Client: The target is a DUF7793 domain-containing protein from Flavobacteriales: MIKRELYSASITFDSNQILLVTFKDKVDVDLVEMIKLVDVSLEIVNNTPFYLIVDARNILGNINHEARDYITKHEAYSKLNIAQAIIVNNMPIKILANFYIKFYAQPNPVRMFSDFEEGREWLMSQ

The starting antibody Fv is: VH: EVQLVQSGAEVKKPGASVKVSCKASGYSFKYSTIYWVRQAPGQGLEWIGEIEADLLETNFNEKFKSRATLTVDTSTSTAYLELSSLRSEDTAVYYCARGKLLLYWGQGTLVTVSS VL: DIQMTQSPSSLSASVGDRVTITCKASQNIKFYLAWFQQKPGKAPKGLIRSADLLLSGVPSRFSGSGSGTDFTLTISSLQPEDFATYYCQQSYSSSLTFGQGTKVEIK

Modelled complex:
Amino acid sequence: MIKRELYSASITFDSNQILLVTFKDKVDVDLVEMIKLVDVSLEIVNNTPFYLIVDARNILGNINHEARDYITKHEAYSKLNIAQAIIVNNMPIKILANFYIKFYAQPNPVRMFSDFEEGREWLMSQ
Amino acid sequence: EVQLVQSGAEVKKPGASVKVSCKASGYSFKYSTIYWVRQAPGQGLEWIGEIEADLLETNFNEKFKSRATLTVDTSTSTAYLELSSLRSEDTAVYYCARGKLLLYWGQGTLVTVSS
Amino acid sequence: DIQMTQSPSSLSASVGDRVTITCKASQNIKFYLAWFQQKPGKAPKGLIRSADLLLSGVPSRFSGSGSGTDFTLTISSLQPEDFATYYCQQSYSSSLTFGQGTKVEIK
Repeated sequence: MIKRELYSASITFDSNQILLVTFKDKVDVDLVEMIKLVDVSLEIVNNTPFYLIVDARNILGNINHEARDYITKHEAYSKLNIAQAIIVNNMPIKILANFYIKFYAQPNPVRMFSDFEEGREWLMSQ
Repeated sequence: EVQLVQSGAEVKKPGASVKVSCKASGYSFKYSTIYWVRQAPGQGLEWIGEIEADLLETNFNEKFKSRATLTVDTSTSTAYLELSSLRSEDTAVYYCARGKLLLYWGQGTLVTVSS
Repeated sequence: DIQMTQSPSSLSASVGDRVTITCKASQNIKFYLAWFQQKPGKAPKGLIRSADLLLSGVPSRFSGSGSGTDFTLTISSLQPEDFATYYCQQSYSSSLTFGQGTKVEIK
């Protein structure tokens, strides 16, 4: 398992090819921070395809529009990403965000969950 | 190991319906998406549609949307394709496959539609 | 729907030959293209995802290239077990489409 710590998140990559991004409490993620997150993630995976878990349960701030746009349009990242599970605290937010994800979605599978283990199980079915 | 086992060959008359089953094993069926693809004799591959096993959401090739029904039975880990109003041009091998990458395929089910 | 056009529809080659198959999409699909191999009486088998990413267990003589609308599958040294029909497939849209296939025969 490889681990890196950033201002906004802890990033790990394991032997099951799971890239786990765990956002820290009370952070705001702007474009500059997202560029760092993507660069570190690509370094860690080293051209290995990956399943992505984004654990956003602790985040009270927001990933702003420019940051989301950057990562969803990032070709090298998208090419290696097999599927993505996003873990959030609240079912109403999950419903709204699933609609929102379809609006910005890449062709690869993306789904939101309130339960980490359900998200992981879904990912491993992809 | 991941396996998809399909029902046996079918012979049908024009206007009838056929229901092909696809039983999954070796993985969690609950979160799977099952894709259906057919291949007429001597022809290429044609996507029919897919179904998400847990959400029961479907997506269809427009060509089949009015005649195809996709269902699942999670208690038996089985997906079903039903195709109605059969025509001779529906004669094909029907495949199920798992996941958008289509890495795991059933063995195929020959459906013959003859007058 | 995004149309996928393969060339050639068939070819004959000898063991050891370099074989090239092309696939053209009717619109920009970025890198969302896969290649499949199918032998008679068998289900298709995946070879390549994302235009050039070789799937696990696939021999390294297979490679893919291209992006946007023009894609190529290459077999660097054809083997007896490579006689099959090859299909490209786009997953850029929610409506999946396959090329019409390229049959590779020995001779």

Where do they meet?

Consultant: The heavy chain faces target Arg111, Glu121, Trp122 and Ser125, and the light chain faces Ser78, Lys79 and Pro107. All structures and changes in affinity here are computed, not measured. Numbering is sequential along each chain, and residues not labelled heavy or light are the target's.

Client: What does changing heavy Ser28 to Lys and light Tyr92 to Arg do?

Consultant: Predicted affinity is about the same. Heavy Lys28 turns a hydrogen bond with Glu121 into a salt bridge, while light Arg92 loses most of the tyrosine's contact with Pro107. The effects may cancel, or both may be small.

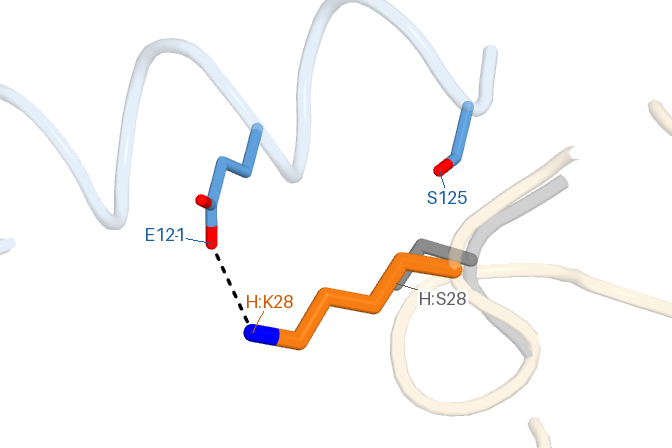
Heavy Ser28 to Lys near Glu121, with the old side chain gray, the new one orange and target residues blue. Dashes in these pictures mark polar contacts in a single prediction; only those that persist from model to model count as bonds in the text.

Client: And heavy Lys100 to Arg?

Consultant: Predicted affinity hardly moves. The charge remains, and contact with Pro109 replaces a hydrogen bond to the Pro107 backbone, apparently an even trade.

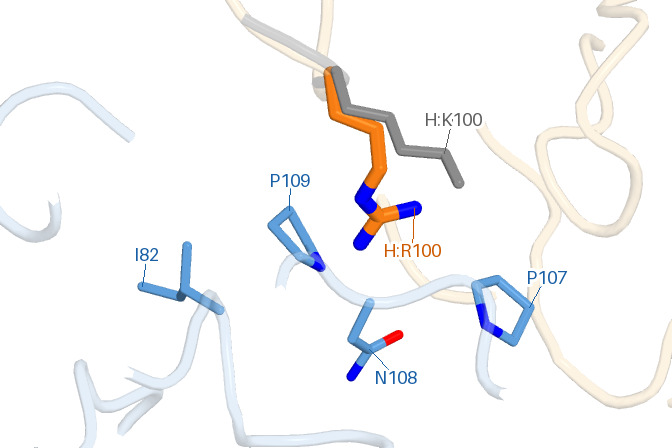
Heavy Lys100 to Arg near Pro107 and Pro109.

Client: Light Lys30 to Arg with light Tyr32 to Arg?

Consultant: Predicted affinity is much lower. Light Arg30 gains a salt bridge with Glu75, and light Arg32 meets Pro107 and hydrogen-bonds to Asn108. Light Tyr92 leaves Pro107, but the contacts do not explain so large a drop.

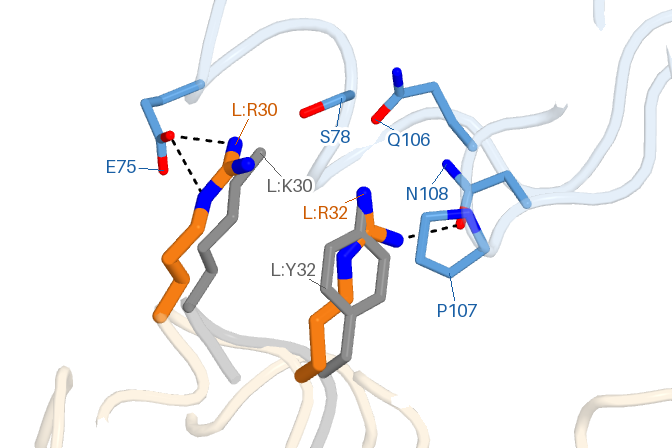
Light Lys30 to Arg and Tyr32 to Arg near Glu75, Pro107 and Asn108.

Client: Light Leu53 to Ile with light Ser91 to Tyr?

Consultant: Predicted affinity is higher, and this design becomes the parent sequence. Where leucine rested against Lys79, light Ile53 grazes Pro49, Lys79 and Leu80. Light Tyr91 extends a faint contact with Pro107 to Asn108, and light Arg49 gains a hydrogen bond to the Asn81 backbone. The fit may be better, but neither replacement can take sole credit.

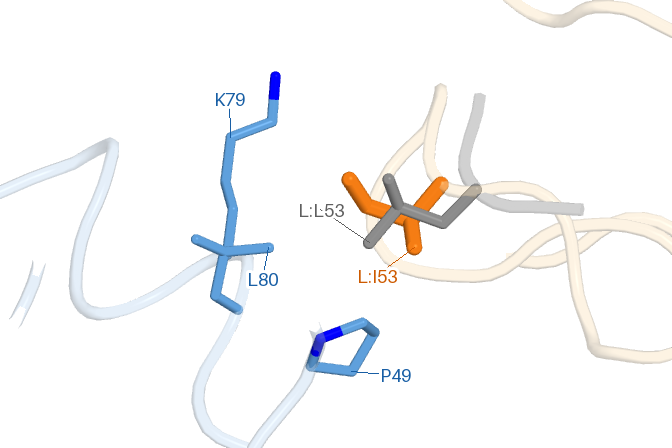
Light Leu53 to Ile near Pro49, Lys79 and Leu80.

Client: Heavy Tyr31 to Phe with light Tyr32 to Ile?

Consultant: The pair gives much lower predicted affinity. Heavy Phe31 still lies against Glu121 and Trp122, and light Ile32 against Pro107. However, heavy Lys100 and light Ser50 lose hydrogen bonds to the backbones of Pro107 and Lys79, suggesting a disturbance that spreads to neighbours.

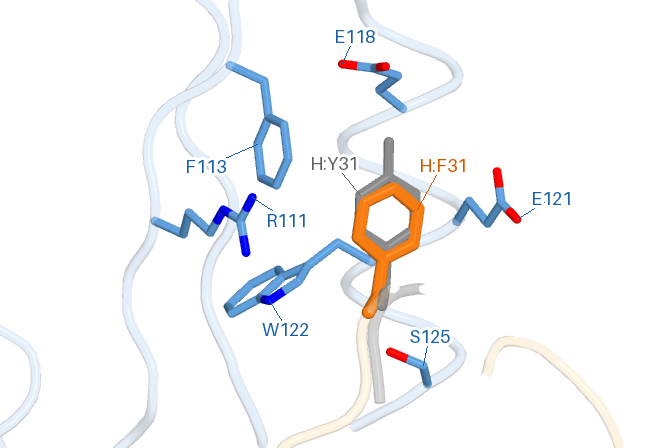
Heavy Tyr31 to Phe near Glu118, Glu121 and Trp122.

Client: Light Asp52 to Gln with light Tyr91 to Gly?

Consultant: Predicted affinity is far lower, and no reliable binding arrangement emerges. Light Gln52 lacks the charge that paired with Lys79, and light Gly91 has no side chain to offer Pro107. Either loss could matter.

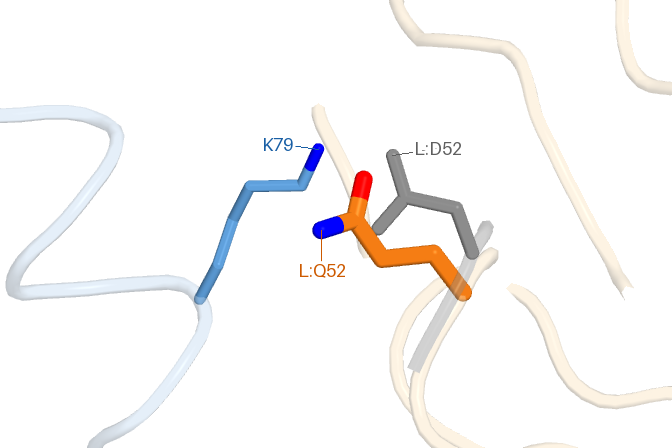
Light Asp52 to Gln near Lys79, laid onto the earlier design's pose.

Client: Heavy Glu52 to Trp with light Tyr91 to Leu?

Consultant: This design has lower predicted affinity. Heavy Trp52 exchanges a salt bridge with Arg111 for aromatic contact with Tyr100 and Tyr104. Light Leu91 only brushes Pro107, and heavy Tyr31 loses its backbone hydrogen bond to Gln126. Tryptophan may be too bulky, or the lost tyrosine may be responsible.

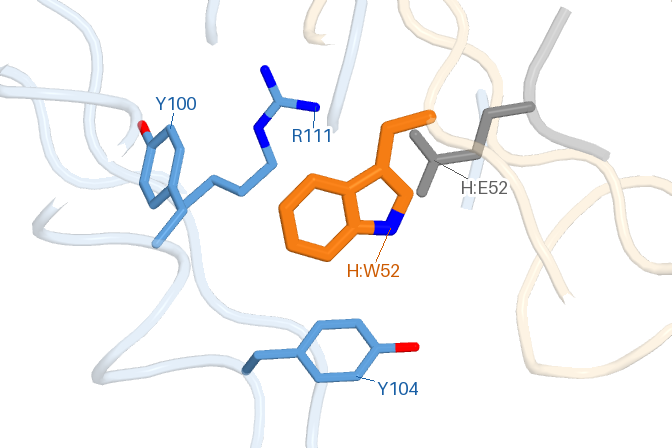
Heavy Glu52 to Trp near Tyr100, Tyr104 and Arg111.

Client: Heavy Tyr31 to Lys with light Tyr32 to Phe?

Consultant: Together they leave predicted affinity much lower. Heavy Lys31 forms a salt bridge with Glu118 but sits near the positive Arg111, which probably repels it. Light Phe32 keeps the Pro107 contact but has no hydroxyl for hydrogen bonding, and heavy Ser28 loses its bond to Glu121.

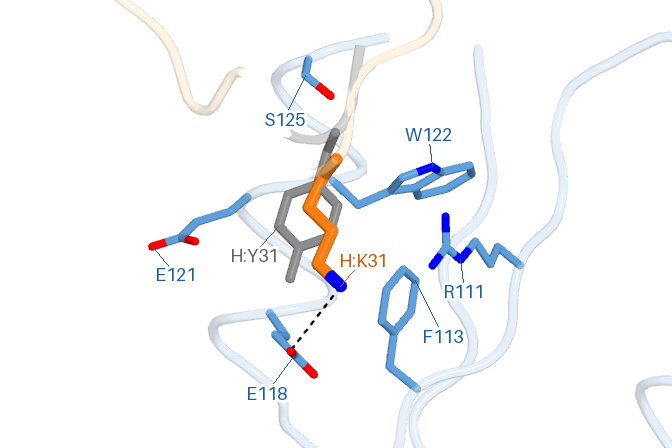
Heavy Tyr31 to Lys near Arg111, Glu118 and Trp122.

Client: Light Tyr92 to Trp?

Consultant: There is little change in predicted affinity. The larger ring makes fuller contact with Pro107, which seems to add little from this position.

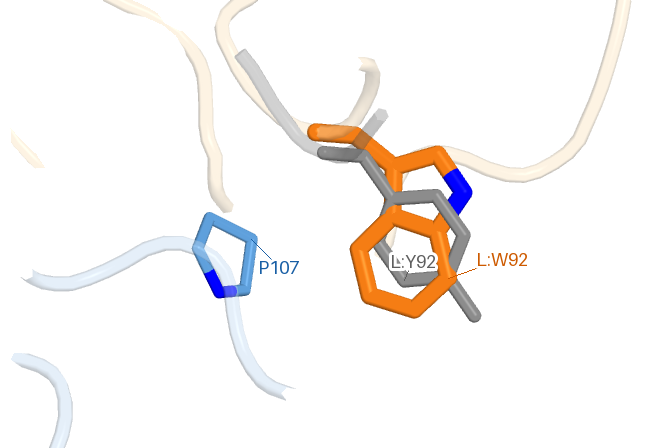
Light Tyr92 to Trp near Pro107.

Client: Heavy Tyr27 to Ser?

Consultant: Predicted affinity stays level, consistent with neither side chain making lasting contact with the target here.

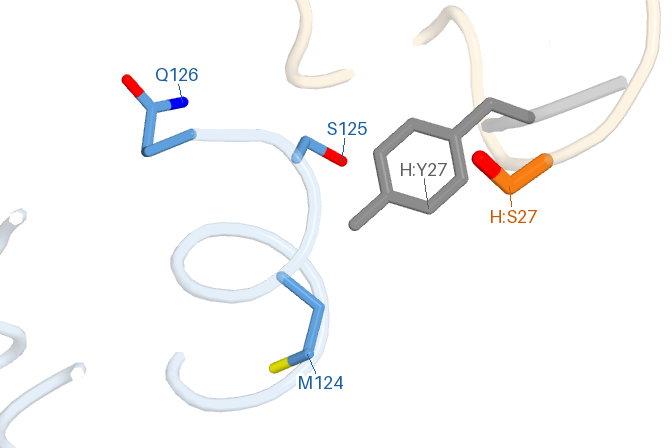
Heavy Tyr27 to Ser near Met124, Ser125 and Gln126.

Client: Light Phe31 to Pro with light Tyr32 to Arg?

Consultant: Predicted affinity is much lower, with no dependable model of the complex. The design removes the ring covering Glu75, Ser78 and Lys79 along with the one against Pro107. Proline may also distort the loop.

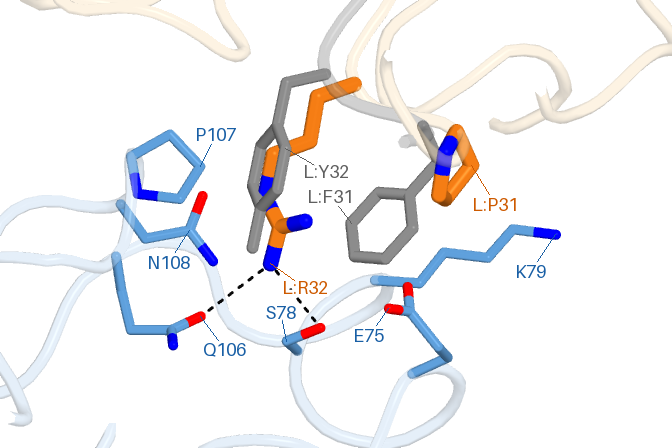
Light Phe31 to Pro and Tyr32 to Arg near Glu75, Ser78, Lys79 and Pro107.

Client: Light Arg49 to Met?

Consultant: This framework replacement gives higher predicted affinity and a new parent sequence. Arginine hydrogen-bonded to the Lys79 and Asn81 backbones and touched Ile82. Methionine gives up those bonds and nestles against target Pro49 and Ile82, a nonpolar patch that probably suits an uncharged side chain better. Heavy Tyr31 also gains hydrogen bonds to Glu118 and Ser125.

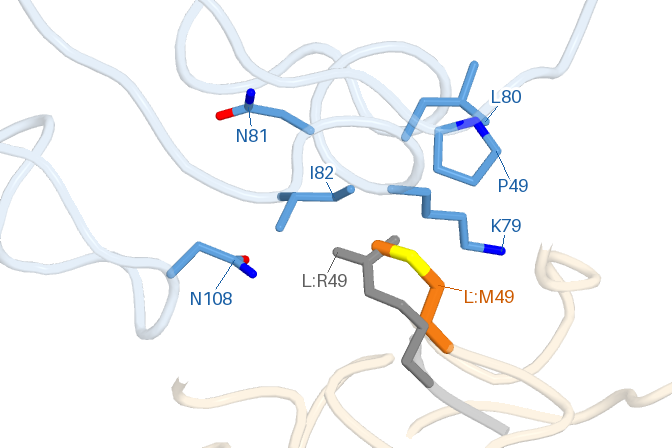
Light Arg49 to Met near target Pro49, Asn81 and Ile82.

Client: Heavy Glu52 to Ile with heavy Asn59 to Phe?

Consultant: Predicted affinity is higher, so both enter the parent sequence. Heavy Ile52 gives up the Arg111 salt bridge to lie against Tyr100 and Tyr104. Heavy Phe59 reaches Tyr104, where asparagine had no stable contact, and heavy Glu50 hydrogen-bonds to that tyrosine. Covering these rings plausibly outweighs polar bonds lost here and elsewhere. Tryptophan at heavy 52 reached them too, so contact alone is no guarantee.

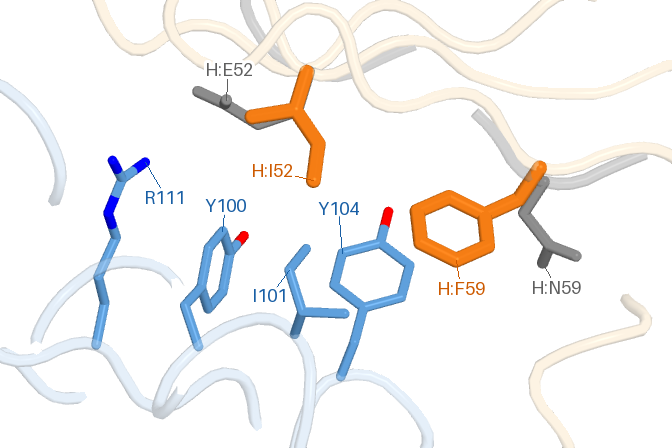
Heavy Glu52 to Ile and Asn59 to Phe near Tyr100, Tyr104 and Arg111, with the old binder laid onto the new pose.

Client: Light Tyr92 to His?

Consultant: Predicted affinity is essentially unchanged. Both rings only skim Ala105 and Pro107.

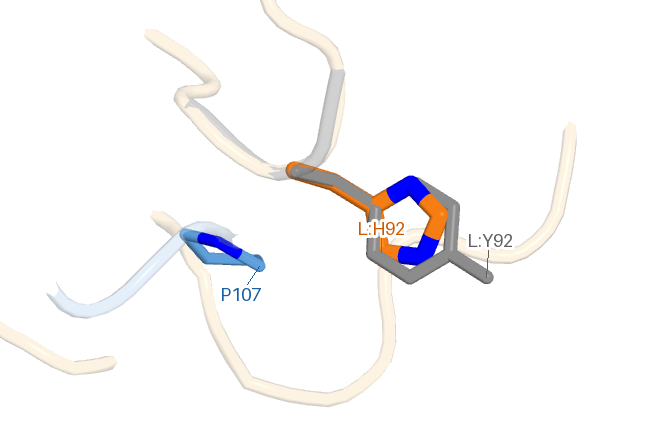
Light Tyr92 to His near Pro107.

Client: Light Ser94 to Gln?

Consultant: The design matches the parent sequence closely in predicted affinity. Serine grazed Ala105, and the longer glutamine rests against both Ala105 and Tyr104 without evident benefit.

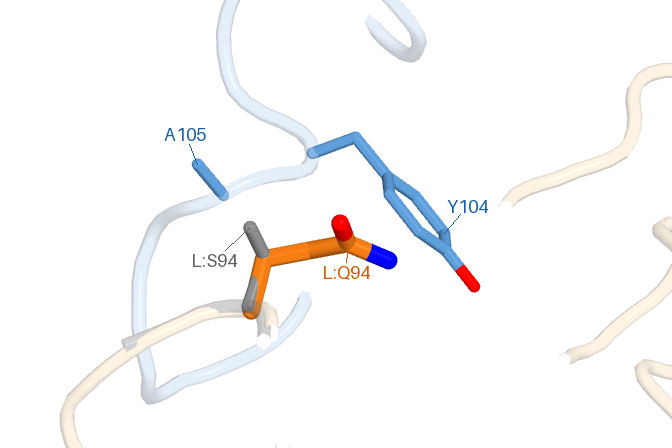
Light Ser94 to Gln near Tyr104 and Ala105.

Client: Heavy Ser32 to Arg with light Ser50 to Tyr?

Consultant: Predicted affinity ends up far lower. Heavy Arg32 turns a faint contact into a hydrogen bond with the Ser125 backbone, but light Tyr50 loses the serine's bond to the Lys79 backbone. Heavy Tyr31 also loses Glu118. The larger side chains may crowd the interface.

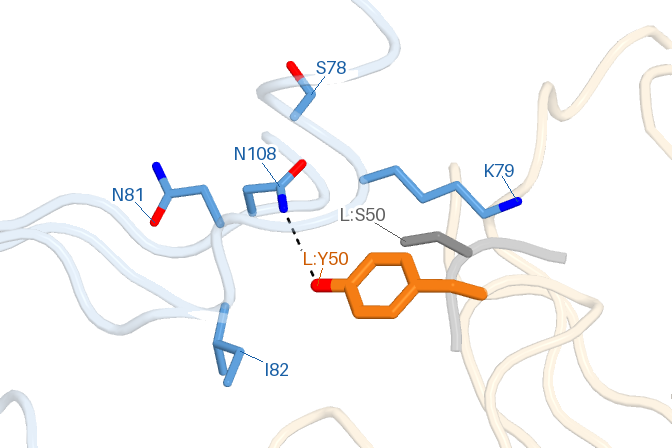
Light Ser50 to Tyr near Ser78, Lys79 and Asn81.

Client: Which design is best overall?

Consultant: The one carrying heavy Ile52 and Phe59 with light Met49, Ile53 and Tyr91. Its predicted affinity is much higher than at the start, and its interface is confidently modelled. Its sequence is: VH: EVQLVQSGAEVKKPGASVKVSCKASGYSFKYSTIYWVRQAPGQGLEWIGEIIADLLETFFNEKFKSRATLTVDTSTSTAYLELSSLRSEDTAVYYCARGKLLLYWGQGTLVTVSS VL: DIQMTQSPSSLSASVGDRVTITCKASQNIKFYLAWFQQKPGKAPKGLIMSADILLSGVPSRFSGSGSGTDFTLTISSLQPEDFATYYCQQYYSSSLTFGQGTKVEIK

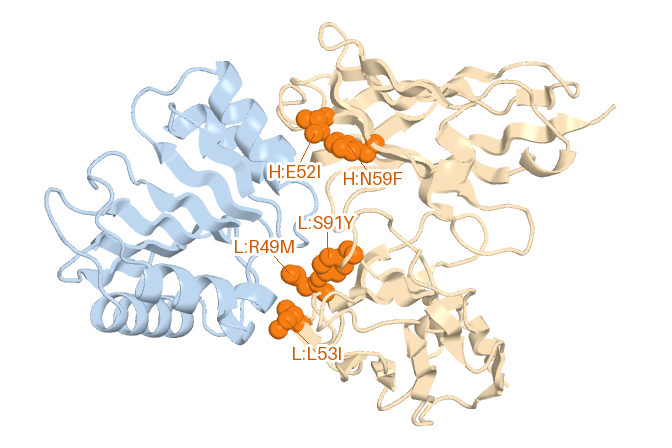
The final complex, with the target pale blue, the binder pale orange and side chains that differ from the start as orange spheres.

Client: What does this target want from a binder?

Consultant: The predictions favor nonpolar side chains at two patches: light Met49 and Ile53 around target Pro49, Leu80 and Ile82, and heavy Ile52 and Phe59 against Tyr100 and Tyr104. Among the gains, only the methionine is isolated.

They also favor keeping rings at heavy Tyr31, against Glu118 and Trp122, and at light Phe31, Tyr32 and Tyr91, near Lys79 and Pro107. Light Asp52 and heavy Asp54 supply negative charge for Lys79 and Arg111, while heavy Arg98 and Lys100 hydrogen-bond to the target backbone. Heavy 27 and light 92 and 94 appear tolerant.

Although the evidence comes from paired replacements, the predictions argue against replacing light Tyr32, putting positive charge near Arg111, or enlarging heavy Ser32 and light Ser50 together. No design that adds a salt bridge through a replacement has higher predicted affinity.